# A helical minibinder on a bacterial peptidyl-prolyl isomerase

The binder covered a surface of the Enterobacteriaceae peptidyl-prolyl cis-trans isomerase made of several strands, a short helix and the surrounding loops, where aromatic side chains lay among polar and charged ones. The 74-residue binder met it mainly with its third helix.

Target sequence: MLAPHSSEQDAKMVTFHTNHGDIVIKTFDDKAPETVKNFLDYCREGFYDNTIFHRVINGFMIQGGGFEPGMKQKATKSPIQNEANNGLKNTRGTLAMARTQAPHSATAQFFINVVDNDFLNFSGESLQGWGYCVFAEVVEGMDVVDKIKAVATGRSGMHQDVPKDDVIIKSVTVSE

Starting binder: MNPIMKEVFEIMTEALMKKLGLGEEEAEEYAEEILDSEDGSIMLLKWKMFGKEKYEELVEFAEEYAVEYVKENR

Structure prediction before any mutation:
């Protein structure tokens, strides 16, 4: 206990203040350092404020961090390297980065696994094997996530699985 | 190309040719663009997860998505 050398690199706590309640997550700074840095930069800039969970699939995951109400997509910074080869698994309650088919294409969008999704895990450095990088987990408010996963959804223009009533991240608090 | 991605690509290409009258090369270019996107990635994951149970719904959505995508992006 006395004089721990590495205490200054403790994981960050992030609270999503949603219109369904608070979701508190803990970042895995040591396992996904570039991903966590990117995520926290977006948080601190207010990028996620007034964004929605725009894709909600009960039995799979809830996804947000890219759209404002009205399905208005936000401009992002450059993509980051995929760190899915970090040994973390896409289990219920973990957060991972959404991306295109290109393995190193994640920017701001993330999802919360509402079940264990083993088919998303890293299996090798190939187009099909890279998987999705887990970088955080829910530590409080999984009951809020469970409410969100079950909301009524439908189509909105070209998009499916869109909550009929917006699920809004009103603001984000980073514990410094 | 993995079998799921190839199947969805062919479904979209055919829908674009039949419903919008696109030439094969143009339809294939749009289908590739869609499947390379984030929306396309989720579509493929849903196909992998629910494709046996909800096949007809997934096909119908893929066709409708492709048609609407082209209408909004041309």
């Amino acid at each position: 206990m006395l004089a721990p050398h590495s205490s200054e690199q403790d994981a960050k706590m992030v609270t999503f203040h949603t219109n369904h309640g608070d979701i508190v997550i803990k970042t895995f700074d040591d396992k996904a350092p570039e991903t966590v840095k990117n995520f926290l930069d977006y948080c601190r800039e207010g990028f996620y404020d007034n964004t929605i969970f725009h894709r909600v699939i009960n039995g799979f995951m809830i996804q947000g961090g890219g759209f404002e109400p009205g399905m208005k997509q936000k401009a992002t910074k450059s993509p980051i390297q995929n760190e899915a080869n970090n040994g973390l698994k896409n289990t219920r309650g973990t957060l991972a980065m959404a991306r295109t088919q290109a393995p190193h294409s994640a920017t701001a969008q993330f999802f919360i696994n509402v079940v264990d999704n083993d088919f998303l895990n890293f299996s090798g450095e190939s187009l099909q094997g890279w998987g999705y990088c887990v970088f955080a987990e829910v530590v409080e408010g999984m009951d809020v996530v469970d409410k969100i996963k079950a909301v009524a959804t439908g189509r909105s223009g070209m998009h499916q699985d869109v909550p009929k009533d917006d699920v809004i991240i009103k603001s984000v608090t980073v514990s410094e | 190309m993995n079998p799921i991605m190839k199947e969805v690509f062919e479904i979209m290409t055919e829908a674009l040719m039949k419903k919008l009258g696109l030439g094969e090369e143009e339809a294939e270019e749009y289908a590739e663009e869609i499947l390379d996107s984030e929306d396309g990635s989720i579509m493929l994951l849903k196909w992998k997860m629910f494709g046996k149970e909800k096949y007809e719904e997934l096909v119908e959505f893929a066709e409708e998505y492709a048609v609407e995508y082209v209408k909004e992006n041309r």

All structures and binding outcomes here came from computation, and none was measured experimentally. Each variant carried one replacement and was compared with the template, the best design up to that point.

## The aromatic patch and the binder's N-terminus

The first variant put lysine in place of the binder's Met49, which lay against the target's Phe60 and Phe119. Predicted affinity rose, and this became the template. Lys49 kept both contacts and added a hydrogen bond to the target's Asn117. Its hydrocarbon stem probably stood in for methionine while its amine reached a polar partner.

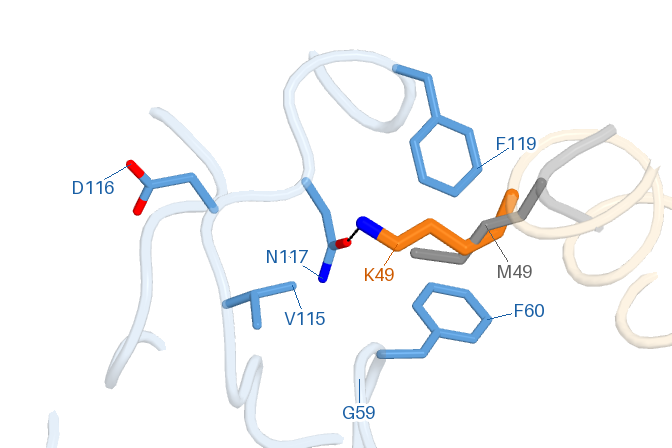
Lysine (orange) in place of the binder's Met49 (gray), with target residues including Phe60, Asn117 and Phe119 in blue. The close-ups each come from a single predicted structure, whose polar contacts are dashed; only those that persist from model to model count as bonds in the text.

Serine went in place of Asn2, a binder loop residue touching the target's Gln128. Computed binding was essentially unchanged, so the template stayed. Serine made the same contact, suggesting that the amide was dispensable.

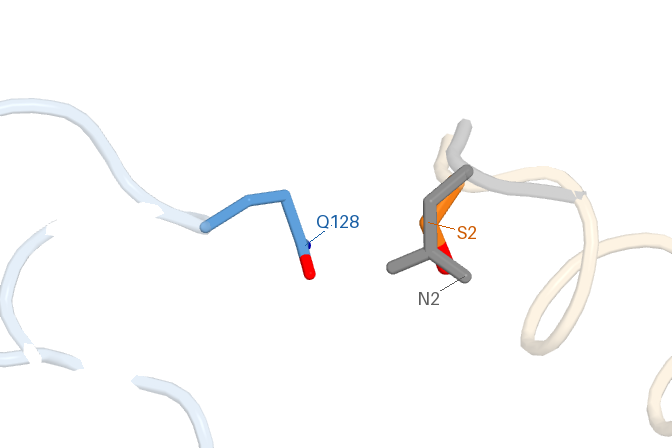
Serine in place of Asn2, beside the target's Gln128.

The binder's Leu45 nestled among the target's Phe60, Phe119, Leu120 and Tyr132. With tyrosine in its place, predicted binding was far weaker. The ring kept those neighbors and hydrogen-bonded to Tyr132, but hydrogen bonds from the binder's Ser41 to the target's Gln101 backbone and from its Lys46 to the target's Gln160 disappeared. The extra bulk may have shifted the helix.

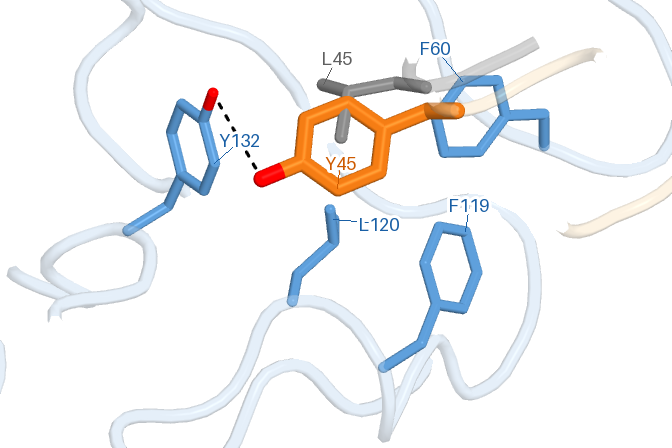
Tyrosine in place of Leu45, with the target's Phe60, Phe119, Leu120 and Tyr132.

Glycine in place of the binder's Lys49 removed the side chain that reached Phe60, Phe119 and Asn117. Predicted affinity fell sharply. Glycine only grazed Phe119, and the binder's Leu45 lost both target phenylalanines, although some contacts formed elsewhere. Uncovering the rings probably hurt, as may glycine's poor fit in a helix.

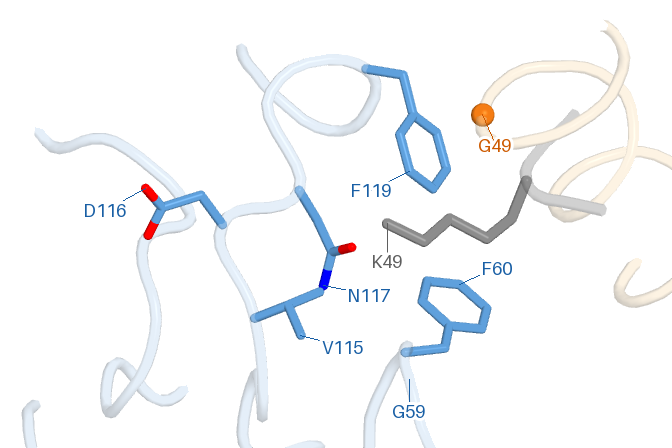
Glycine in place of Lys49, near the target's Phe60, Asn117 and Phe119.

Phenylalanine was tried in place of the binder's Leu45, again facing Phe60, Phe119, Leu120 and Tyr132. The variant badly underperformed in silico. All those contacts survived, so they did not explain the loss, but the parallel with tyrosine suggested that a ring was too bulky here.

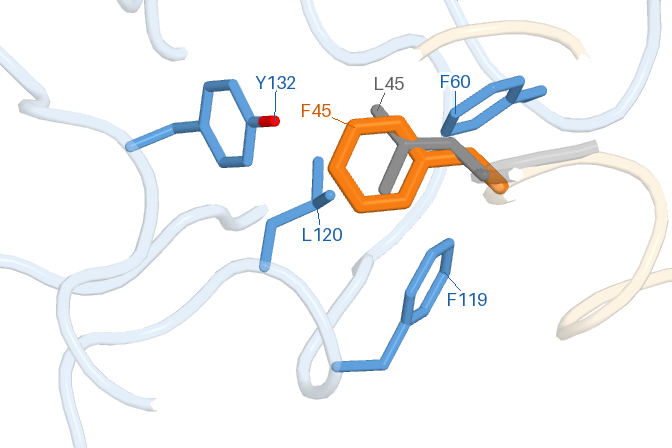
Phenylalanine in place of Leu45, among the target's Phe60, Phe119, Leu120 and Tyr132.

## The Met158 loop, the patch and Gln128

Farther along the binder's third helix, lysine went in place of Tyr65, which rested on the target's Met158. The replacement was predicted to be harmless but no gain, and was not kept. Lysine hydrogen-bonded to the Met158 backbone, and the binder's Glu38 picked up the target's Arg99, perhaps offsetting the lost ring.

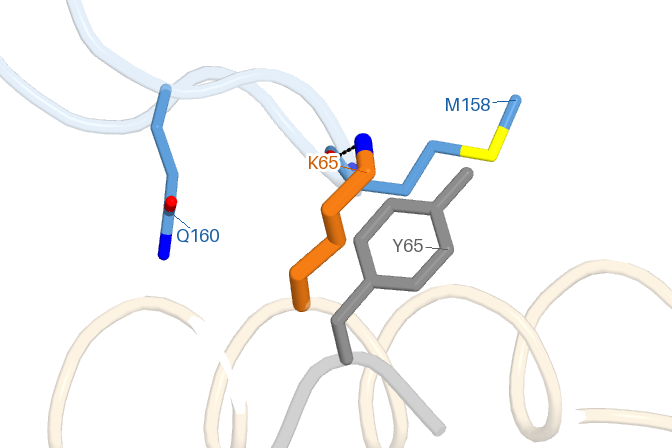
Lysine in place of Tyr65, by the target's Met158 and Gln160.

Isoleucine in place of the binder's Leu45 offered the aromatic patch the same volume in a different shape. Computed binding went down steeply. Ile45 still met Phe60 and Phe119 but no longer Leu120 or Tyr132, and the binder's Asn2 and Phe50 also lost contacts. Branching next to the backbone probably shortened its reach.

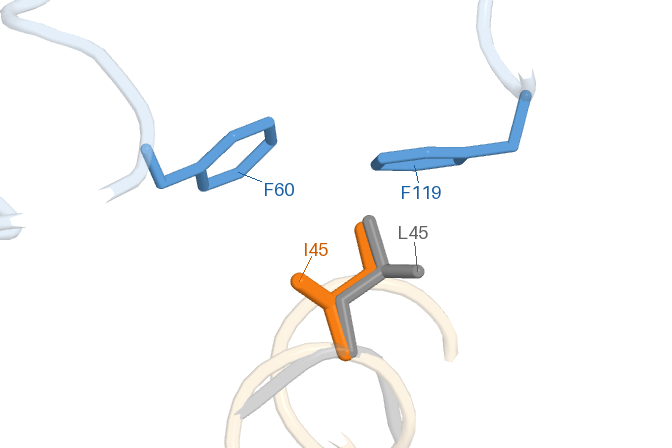
Isoleucine in place of Leu45, with the target's Phe60 and Phe119 and the old binder laid onto the new pose.

Valine in place of the binder's Asn2, the neighbor of Gln128, left predicted affinity about level, and the template stood. Valine touched Gln128 too, so this position seemed indifferent to polarity.

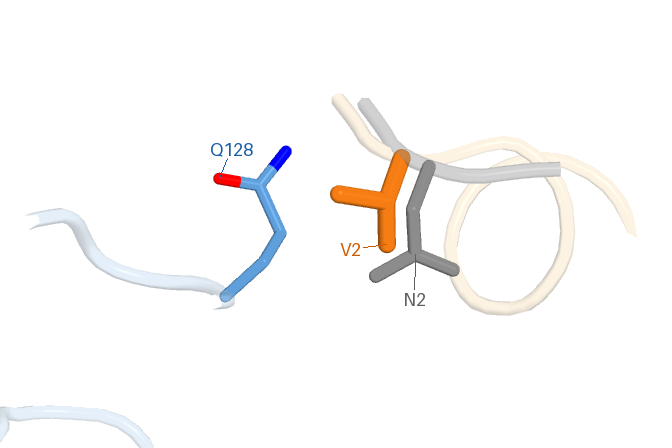
Valine in place of Asn2, beside the target's Gln128.

Lysine in place of the binder's Leu45 brought a long, positive side chain to Phe60, Phe119, Leu120 and Tyr132. This was predicted to be very harmful. Lysine retained those contacts, while the binder's Phe61 left the target's Arg155. The likely cost was an amine in hydrophobic surroundings with no hydrogen-bonding partner.

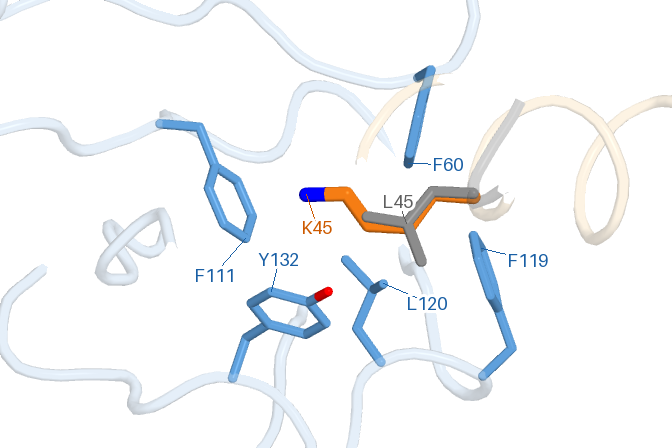
Lysine in place of Leu45, with the target's Phe60, Phe111, Phe119, Leu120 and Tyr132.

## Around Arg55, Ile57 and Phe60

Tyrosine was put in place of the binder's Phe50, which leaned on the target's Ile57 and Phe60. Computed binding hardly moved, and phenylalanine stayed. Tyr50 only brushed the target from Ile57 to Phe60, while the binder's Met5 and Leu44 gained contact with Gln101, possibly in compensation.

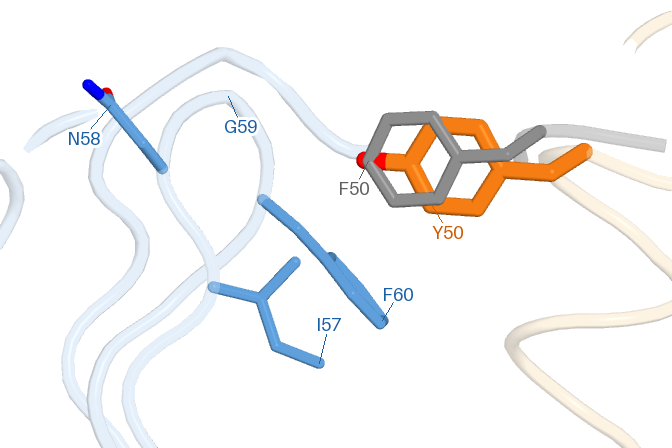
Tyrosine in place of Phe50, near the target's Ile57, Asn58, Gly59 and Phe60.

The binder's Asp39 formed a salt bridge with the target's Arg55. Asparagine in its place gave much the same predicted affinity and was not adopted. The amide hydrogen-bonded to Arg55 and the Met158 backbone, which apparently made up for the missing charge and for contacts lost by the binder's Ser41 and Phe61.

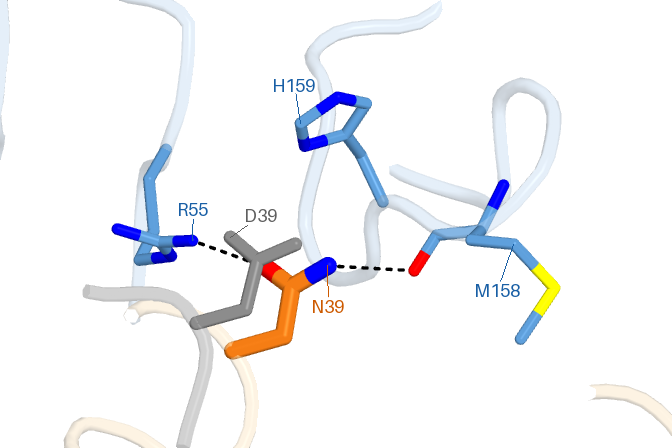
Asparagine in place of Asp39, with the target's Arg55, Met158 and His159.

Proline went in place of the binder's Lys46, which lay on the target's Ile57, hydrogen-bonded to Gln160 and paired with Asp161. Predicted binding was much weaker, and the binder could not be placed reliably. Proline cannot make those polar bonds and tends to kink a helix, and either could have been responsible.

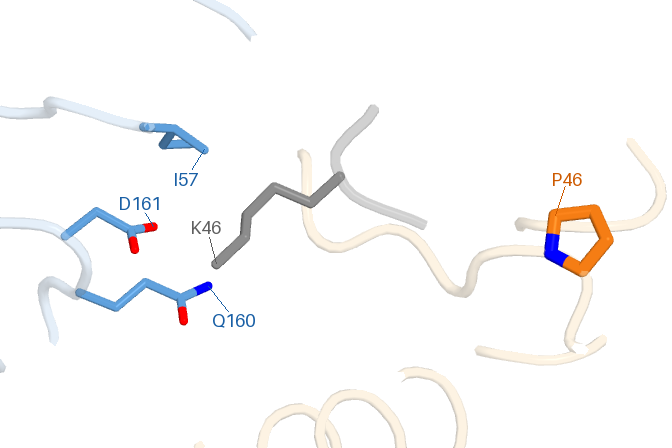
Proline in place of Lys46, with the variant laid onto the earlier design's pose by the target's Ile57, Gln160 and Asp161.

## Tyr132 and Phe119

Glutamate was put in place of the binder's Leu45, amid Phe60, Phe119, Leu120 and Tyr132. This variant outperformed the template in silico and succeeded it. Glu45 kept those contacts and hydrogen-bonded to Tyr132. Elsewhere the binder's Asp36 gained a backbone hydrogen bond with Gln101, and its Glu38 traded an Arg55 salt bridge for the target's Arg99 and Gln109, while its Phe61 left Arg155.

Tyrosine had also bonded to Tyr132, so that bond alone was insufficient. Glutamate probably suited the site by offering an acceptor at roughly leucine's size, without a ring or an early branch.

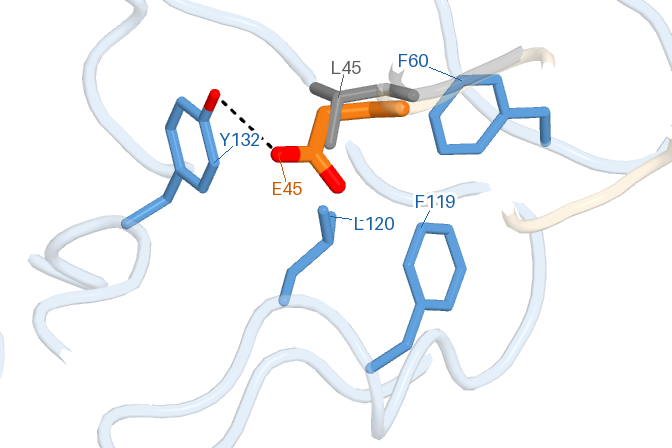
Glutamate in place of Leu45, with the target's Phe60, Phe119, Leu120 and Tyr132.

On the new template, the binder's Lys49 bonded to Asn117 and lay along Phe119. With tyrosine in its place, predicted affinity fell a long way. No trustworthy pose emerged, so the cause was uncertain, but a rigid ring may not fit where flexible methionine and lysine did.

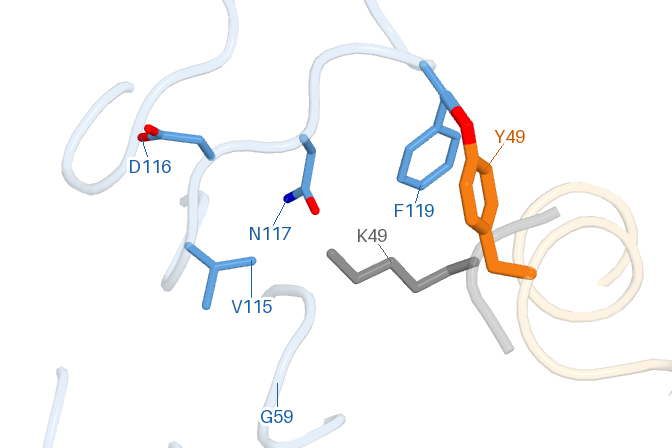
Tyrosine in place of Lys49, near the target's Asn117 and Phe119.

## The loop from Arg155 to Gln160

Tryptophan in place of the binder's Glu68, which touched the target's Met158, sent computed binding far down. The indole still met Met158, and the binder's Lys49 and Phe61 gained contacts, but its Tyr69 lost Met158, Asp36 lost Gln101 and Glu38 lost Arg99. Such scattered changes suggested that the large ring had displaced the binder.

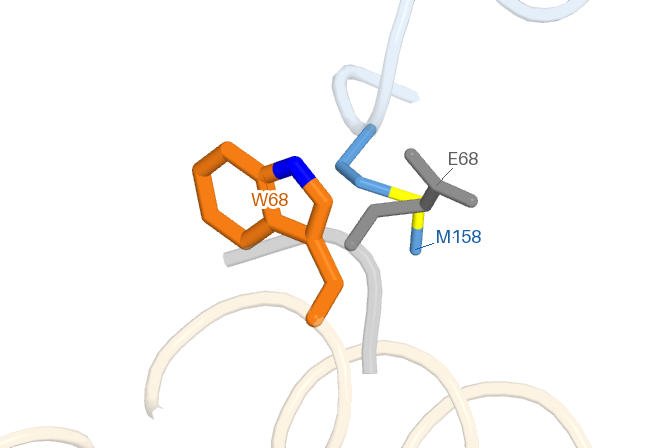
Tryptophan in place of Glu68, against the target's Met158.

Leucine went in place of the binder's Phe61, which rested on the target's Gln160. Predicted binding was stronger, and the replacement was kept. Leu61 held that contact and hydrogen-bonded to Gln160 through its own backbone. The binder's Tyr65 also reached Gln160, and its Glu72 bonded to the Met158 backbone. The smaller side chain probably let the helix settle against the loop.

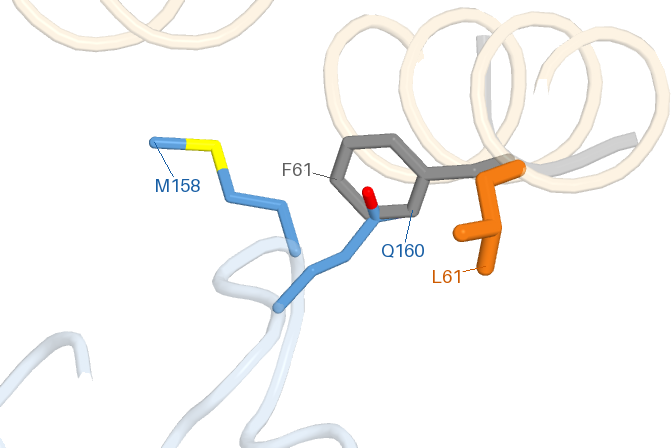
Leucine in place of Phe61, with the target's Met158 and Gln160.

## The whole interface

The best design combined Glu45, Lys49 and Leu61. It far outperformed the starting binder in silico, and its interface was modelled with confidence.

Final binder: MNPIMKEVFEIMTEALMKKLGLGEEEAEEYAEEILDSEDGSIMLEKWKKFGKEKYEELVELAEEYAVEYVKENR

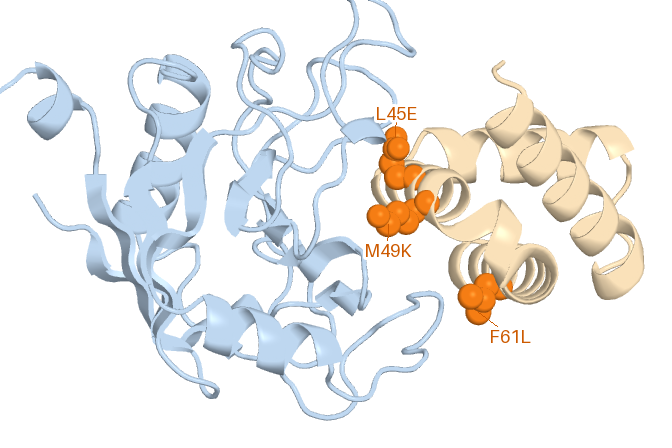
The final complex, with the target pale blue, the binder pale orange and the side chains that differ from the start as orange spheres.

At the aromatic patch, the predictions favored slender side chains with a partner for their polar tips: glutamate at binder position 45 toward the target's Tyr132, and lysine at 49 toward its Asn117. Along the Met158 loop, they favored leucine over phenylalanine at 61, with the binder's Tyr65, Glu68, Tyr69 and Glu72 gathered around the methionine.

The modelled interface also rested on the binder's Lys46 pairing with Asp161, its Glu38 and Asp39 with Arg55, its Glu68 with Arg155, and its Asp36 and Ser41 bonding to Gln101. Binder positions 2, 39, 50 and 65 tolerated the replacements tried. The predictions argued against rings, isoleucine or lysine at 45, proline at 46, glycine or tyrosine at 49, and tryptophan at 68.